# Point mutations in a minibinder against RutC

The target is the aminoacrylate peracid reductase RutC: MSVQRQLTNERMSQIVTHNGTVYLAGQVGDDMNAGIEQQTRETLANIERLLDLAGTDKHNLLSVTIYLKDIDAHFEGMNAVWDKWLPKGVAPARATVESKLCEPEILVELSVVAALP

The starting design is a minibinder of 69 residues: SEARRRRLEFQIGDQRARMDRVRASFDKLIARAAGEGDEKAVKRLTDHKPEKMGFKGQFLQILLEKLAQ

This is the structural model for those sequences.
Amino acid sequence: MSVQRQLTNERMSQIVTHNGTVYLAGQVGDDMNAGIEQQTRETLANIERLLDLAGTDKHNLLSVTIYLKDIDAHFEGMNAVWDKWLPKGVAPARATVESKLCEPEILVELSVVAALP
Amino acid sequence: SEARRRRLEFQIGDQRARMDRVRASFDKLIARAAGEGDEKAVKRLTDHKPEKMGFKGQFLQILLEKLAQ
Repeated sequence: MSVQRQLTNERMSQIVTHNGTVYLAGQVGDDMNAGIEQQTRETLANIERLLDLAGTDKHNLLSVTIYLKDIDAHFEGMNAVWDKWLPKGVAPARATVESKLCEPEILVELSVVAALP
Repeated sequence: SEARRRRLEFQIGDQRARMDRVRASFDKLIARAAGEGDEKAVKRLTDHKPEKMGFKGQFLQILLEKLAQ
């Protein structure tokens, strides 16, 4: 049906909803001076808050792309946090790739697509 | 309604704390970049900060409006 946008500025929306599907803008953590585990925890917390505002939650993830600044250094630490965070039986389609991010101190970014319940 | 109000108050407090953390993180990095003479990083961070803070501020405003109801 119609596209719904929440938390929007001139360049982007944090949340876009269309036909029962929720798309989040790329999410990062709060403290860019923190290590990989804290940045991952903060990123996942930011995702949870946006999903809640959109009317869904982490049981309804469809697709997650994980961008790591240094995959060799950070894959294990990111997964340690992810594995504890993810509810059983609802793992999304997931990809993890290495990429330069918008600030050099950012170690992880997640692009999330979820379903409305 | 009591449970809803307590949940919103918690969410508001949490959002404010996270905004403080984001602000401090940007300010630290901007000061470091300026001290290093990295004018490109100063500009990038200075442009980025209000965008990131703006979205978090919009979310905070939504929570405050819900509490006022």

The binder meets RutC with two helices. Helix 1 runs from the target's helical R49 and D52, across its D30–N33 loop, to its E105. Helix 2 runs from target E103, past the L7–M12 loop, to target L53. The site thus mixes acidic groups with nonpolar patches.

All structures and binding effects here are computed rather than measured. Each variant is compared with the incumbent, the best design so far, and only a predicted improvement is carried forward. Residues belong to the binder unless assigned to the target.

## H48→N

In the prediction, H48→N essentially leaves binding as it was. On helix 2, histidine and asparagine both hydrogen-bond to target E103, so the smaller amide appears able to do the ring's job. The starting design remains the incumbent.

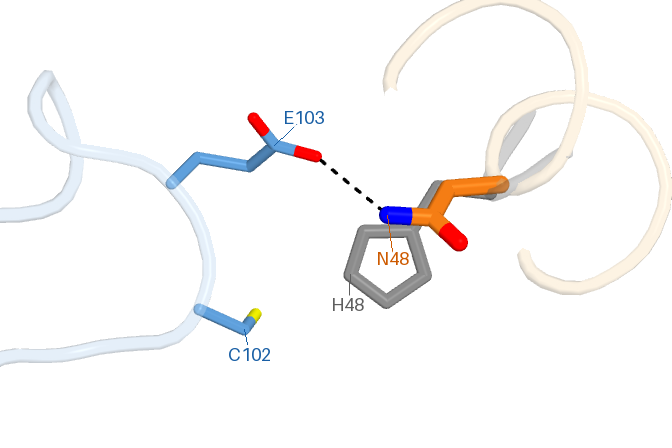
H48→N beside target C102 and E103, with the old side chain gray, the new one orange and target residues blue. The close-ups each come from a single predicted structure, whose polar contacts are dashed; the text goes by what most predictions agree on, which may be fewer bonds.

## K66→F

The K66→F mutant is expected to bind far less avidly than the incumbent. K66, near the end of helix 2, only grazes target L53. The mutant cannot be placed reliably on the target, so there are no new contacts to explain the loss. Lysine stays.

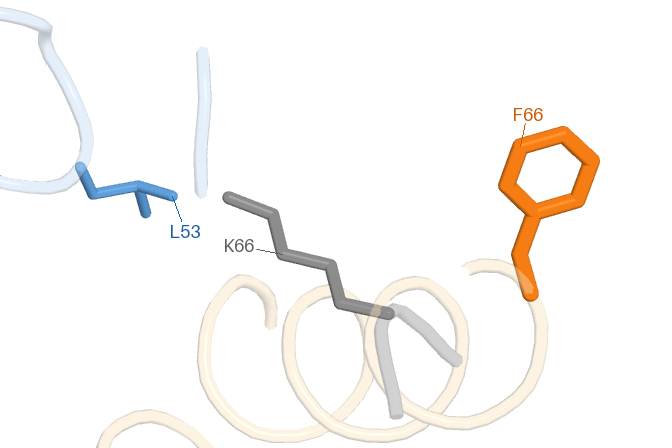
K66→F near target L53, with the variant laid onto the earlier design's pose.

## K49→F

For the K49→F variant, we would expect binding on par with the incumbent's. Neither side chain at this helix 2 position touches the target consistently. Elsewhere, E51 loses its salt bridge to target R11 and K56 its hydrogen bond to target N46, apparently at little cost. The mutation is set aside.

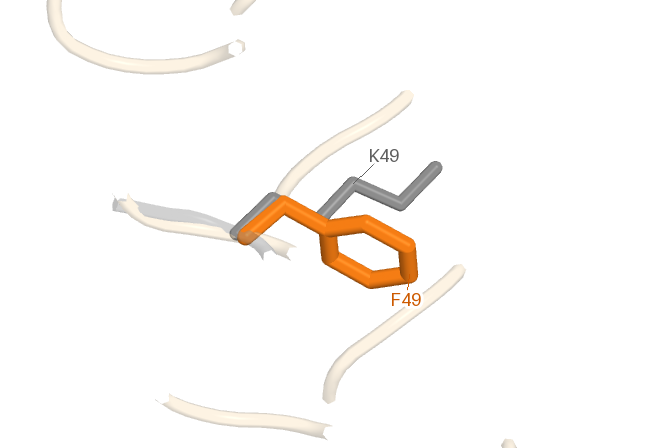
K49→F, with no target residue near enough to draw.

## L29→N

Carrying L29→N, the binder is predicted to bind better. On helix 1, leucine lies against target M32, N33 and E105. Asparagine keeps the M32 contact and hydrogen-bonds to N33, while the binder's R18 settles against target D30. An amide may suit this partly polar edge, though the benefit could also be indirect. This variant becomes the incumbent.

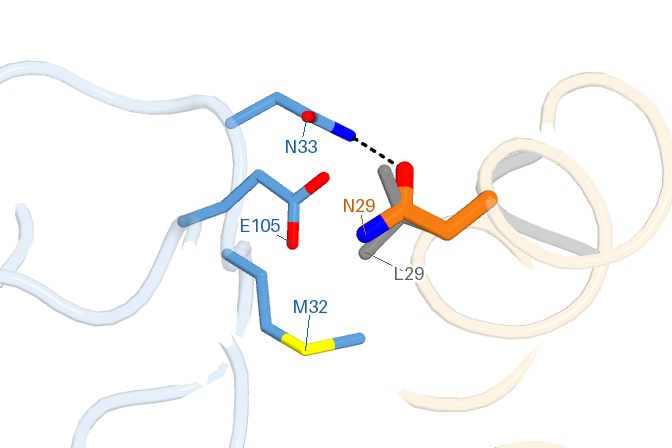
L29→N among target M32, N33 and E105.

## N29→H

The N29→H variant is computed to bind worse. Histidine retains asparagine's partners and adds a hydrogen bond to target E105, but Q15, R21 and R32 lose polar links to target R49, E42 and N33, respectively. Accommodating the ring may cost more along helix 1 than it gains locally. N29 stays.

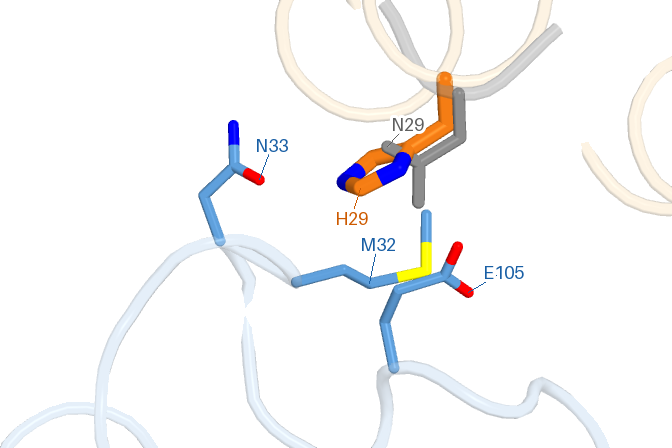
N29→H among target M32, N33 and E105.

## H48→N alongside N29

With H48→N in place, the binder carrying N29 plausibly binds about the same, according to the prediction. This time asparagine only brushes target E103, losing histidine's hydrogen bond, and K52 releases the backbone of target G29. Neither bond seems essential, and the incumbent stands.

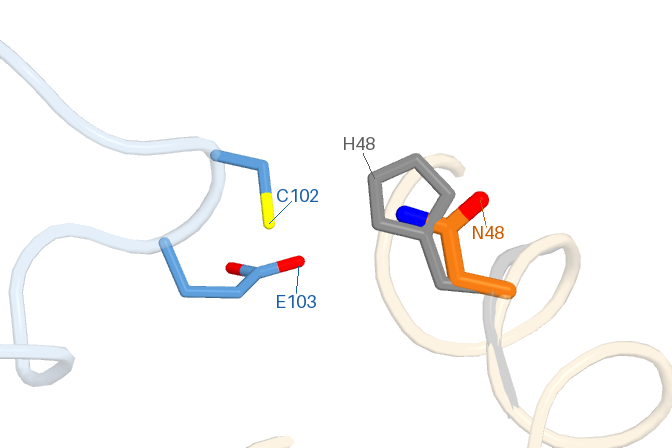
H48→N beside target C102 and E103.

## F59→H

The predicted effect of F59→H is to boost binding. Both rings rest on target L7, R49 and L53 from helix 2. Elsewhere, R18 gains a hydrogen bond to target N46, while Q15 and R21 lose links to target R49 and E42. A smaller, more polar ring may suit a patch bordered by arginine, but the contacts do not settle the cause. The incumbent now carries L29→N + F59→H.

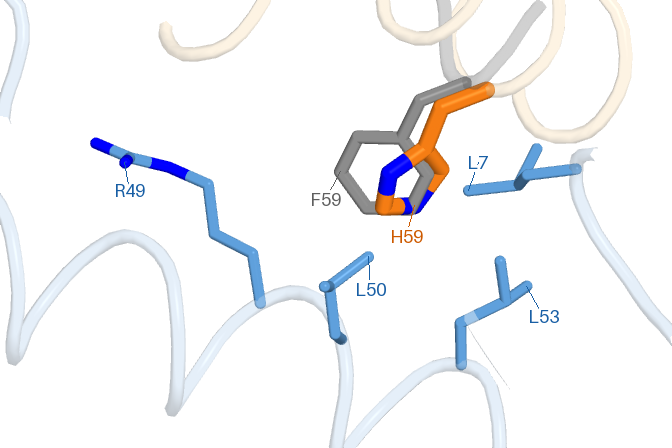
F59→H against target L7, R49, L50 and L53.

## V22→R

The V22→R mutant is expected to bind much less avidly than the incumbent. Valine on helix 1 sits against target D30. Arginine keeps that contact and hydrogen-bonds to the backbone of target G29, while E51 loses its bond to target N9. Although the charge looks suitable, the long side chain probably crowds the loop. Valine stays.

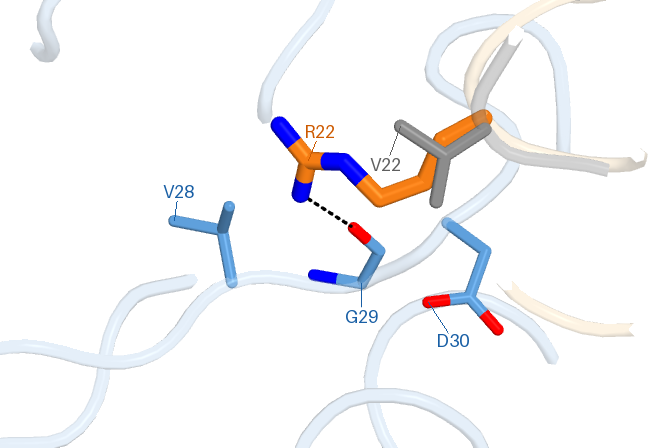
V22→R beside target V28, G29 and D30.

## Q15→Y

For Q15→Y, we would expect weaker binding than the incumbent's. Glutamine on helix 1 now scarcely reaches target R49, whereas tyrosine lies against it. The added contact does not explain the decline, but it shows that touching more surface need not help. The mutation is dropped.

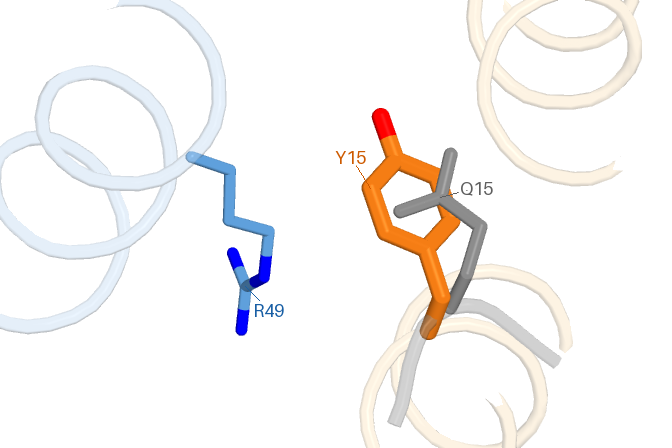
Q15→Y next to target R49.

## R21→K

Carrying R21→K, the binder is about unchanged in predicted binding. Arginine on helix 1 forms a salt bridge with target D30, close to the like charge of target R49. Lysine bridges to target E42 instead and rests on target D30 and D31, while K56 picks up a bridge to D30. Either cation seems to serve this acidic patch, and R21 stays.

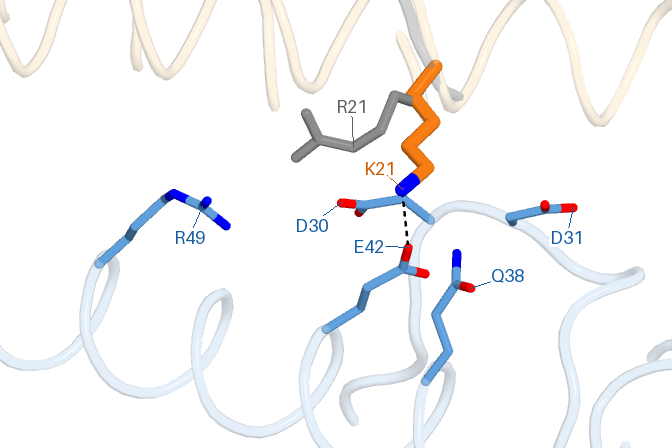
R21→K among target D30, D31, Q38, E42 and R49.

## R18→S

The R18→S variant is predicted to bind better. Arginine on helix 1 bridges to target D30 and hydrogen-bonds to target N46, but also presses against positively charged target R49. Serine simply hydrogen-bonds to D30. Meanwhile, R21 regains its bridge to target E42, S25 meets target D31, and K52 bonds to the backbone of target G29.

Relief of crowding and repulsion may outweigh the lost salt bridge. The incumbent becomes R18→S + L29→N + F59→H.

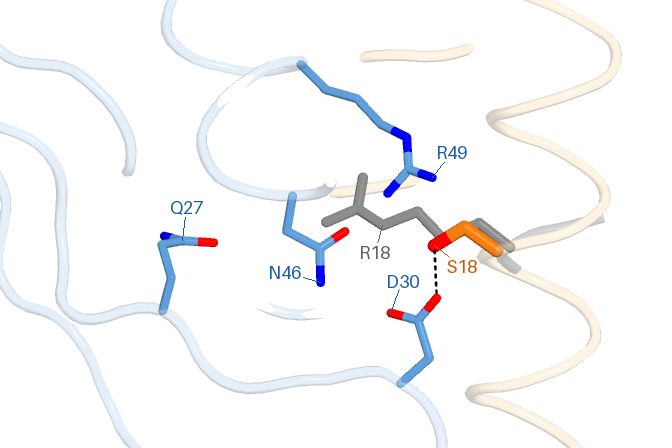
R18→S among target Q27, D30, N46 and R49.

## K52→L

With K52→L in place, modelled binding is much the same. Leucine on helix 2 cannot make lysine's hydrogen bond to the backbone of target G29 and finds no lasting partner. E51 also lets go of target N9, while H48 leans onto target E103. The backbone bond again looks dispensable, and the incumbent stands.

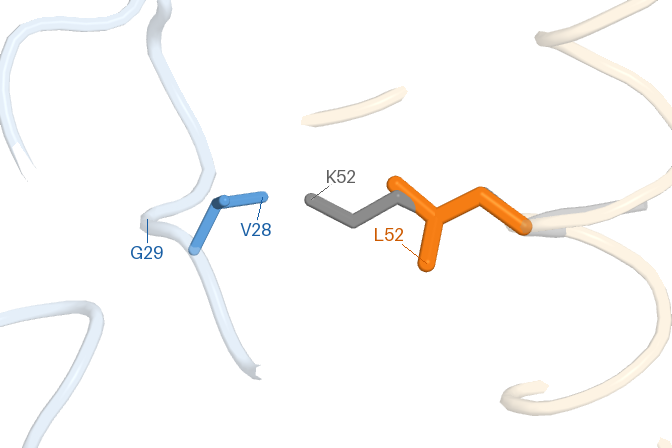
K52→L near target V28 and G29.

## R32→K

R32→K basically leaves predicted binding where it was. Arginine on helix 1 hydrogen-bonds to target N33 and bridges to target E105, whereas lysine holds neither. Such peripheral pairs may contribute little because water competes for them. R32 is retained.

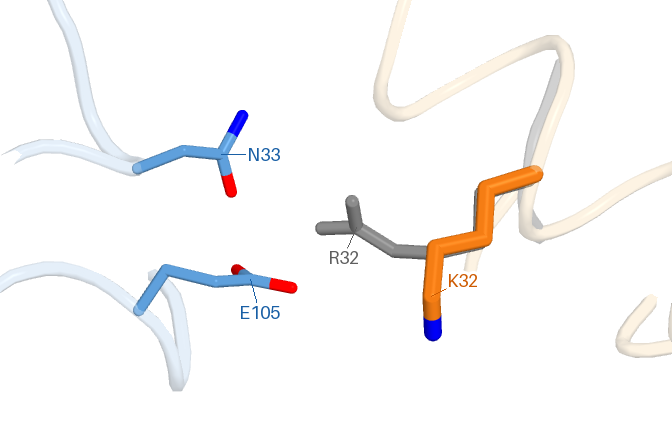
R32→K near target N33 and E105.

## R21→T

The R21→T mutant is expected to bind far less avidly than the incumbent. Arginine now bridges to both target D30 and E42. Threonine makes no stable contact, and R32 also loses its bond to target N33. Since lysine is tolerated in an earlier background, the likely requirement is a positive charge with a long reach. R21 stays.

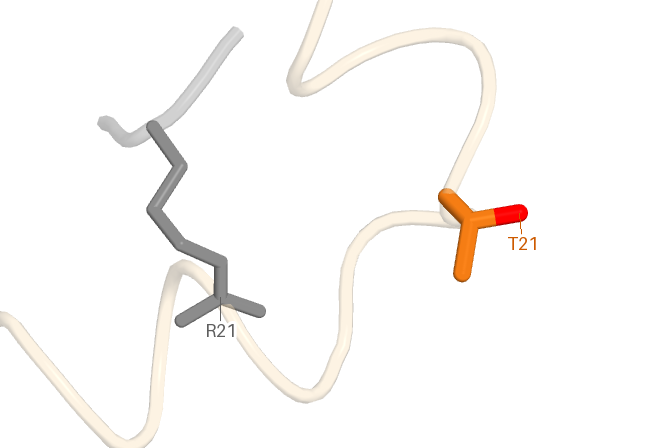
R21→T, with the old binder laid onto the new pose and no target residue near enough to draw.

## F55→Y

For F55→Y, we would expect binding comparable to the incumbent's. Phenylalanine on helix 2 nestles among target L7, T8, N9, M12 and Q14. Tyrosine keeps only Q14, and the binder's Q58 loses its bond to the backbone of target T8. The contacts leave this tolerance unexplained. F55 is retained.

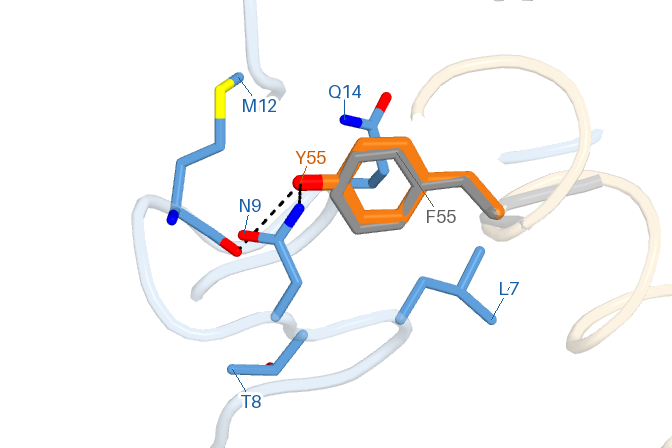
F55→Y among target L7, T8, N9, M12 and Q14.

## F26→S

Carrying F26→S, the binder is severely impaired in predicted binding. The helix 1 phenylalanine covers target M32, which serine fails to engage. N29 also shifts from target M32 to E105, and R44 loses its packing and salt bridge with target E103. The ring probably acts as a hydrophobic anchor that also positions its neighbors. F26 stays.

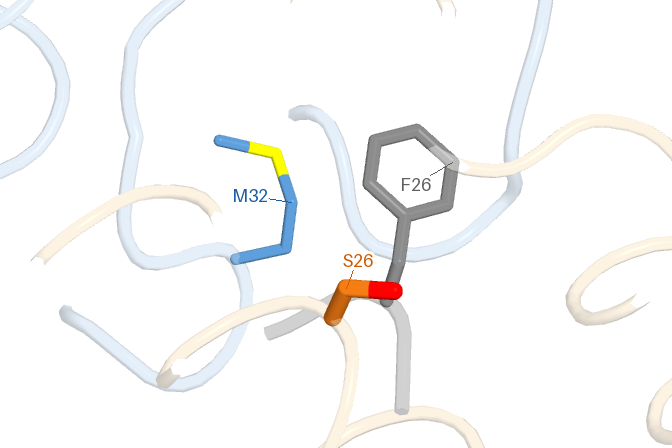
F26→S beside target M32.

## Q11→K

The Q11→K variant is computed to bind about as well. On helix 1, glutamine's hydrogen bond to target D52 becomes a salt bridge, but R7 loses its own bridge to that aspartate. One cation appears merely to replace another, and the incumbent stands.

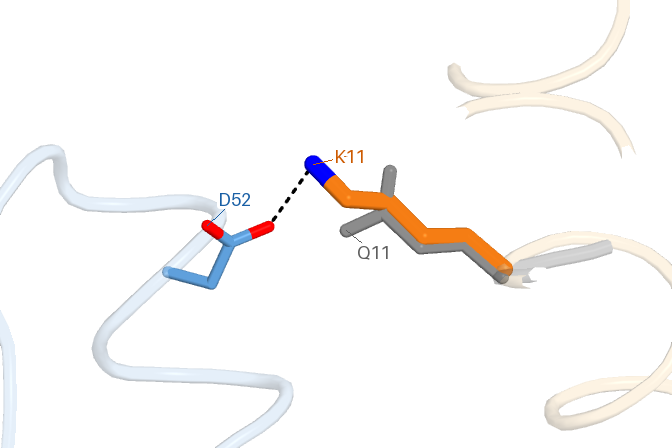
Q11→K next to target D52.

## N29→L

With N29→L in place, restoring the starting residue, binding is predicted to be about the same. Leucine gives up the hydrogen bond to target N33 and lies against target M32 and E105. Asparagine's earlier advantage therefore seems to depend on the background, which now includes S18 and H59. N29 is retained.

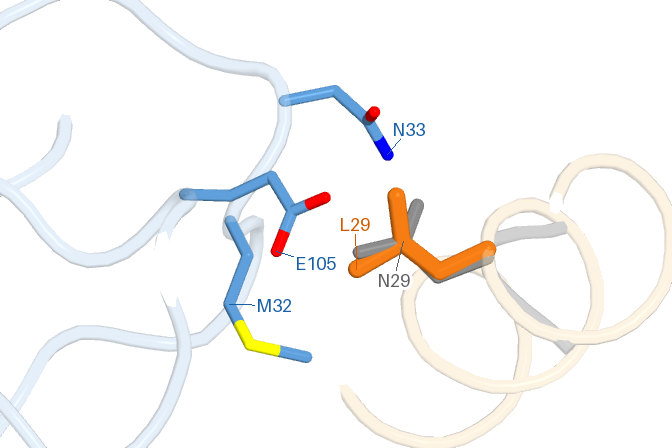
N29→L among target M32, N33 and E105.

## E51→T

E51→T essentially leaves computed binding as it was. Glutamate on helix 2 hydrogen-bonds to target N9, which the shorter threonine hardly reaches. That bond appears to contribute little, and the incumbent stands.

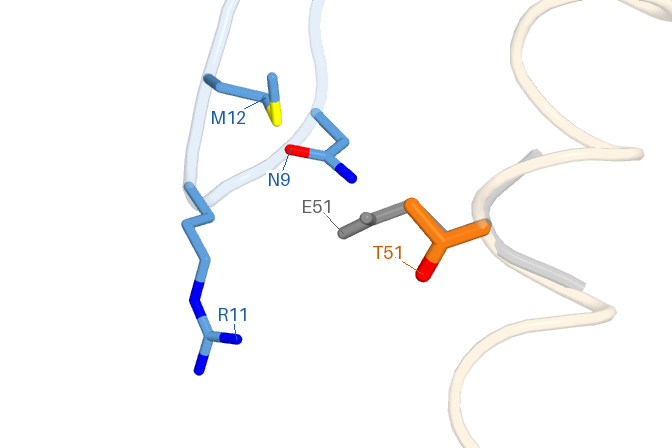
E51→T near target N9, R11 and M12.

## R18→S + L29→N + F59→H

The best design of the series carries R18→S + L29→N + F59→H. It is predicted to bind far better than the start, and its interface is modelled with confidence.

Its sequence is: SEARRRRLEFQIGDQRASMDRVRASFDKNIARAAGEGDEKAVKRLTDHKPEKMGFKGQHLQILLEKLAQ

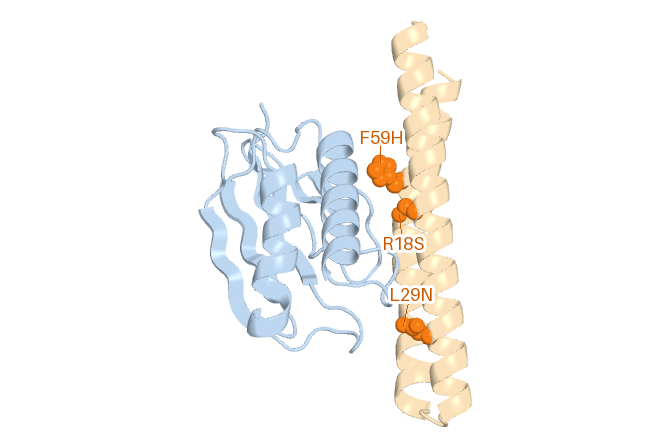
The whole complex, with the target pale blue, the binder pale orange and the side chains from R18→S + L29→N + F59→H as orange spheres.

## What RutC wants from a binder

The predictions favor a close fit between helix 1 and the target's D30–N33 loop. That means a large hydrophobic residue at 26 against target M32, a long cation at 21 near target D30 and E42, compact valine at 22, and a small hydrogen-bonding residue at 18. Position 29 accepts asparagine or, in the final background, leucine.

On helix 2, the predictions prefer histidine to phenylalanine at 59, against target L7, R49 and L53, and accept phenylalanine or tyrosine at 55. The polar contacts of binder positions 11, 32, 48, 51 and 52 each tolerate the substitution tried.

The predictions argue against small polar residues at 21 or 26, arginine at 18 or 22, histidine at 29, tyrosine at 15 and phenylalanine at 66. An added contact is best judged together with the charges it brings close and the neighboring contacts it displaces.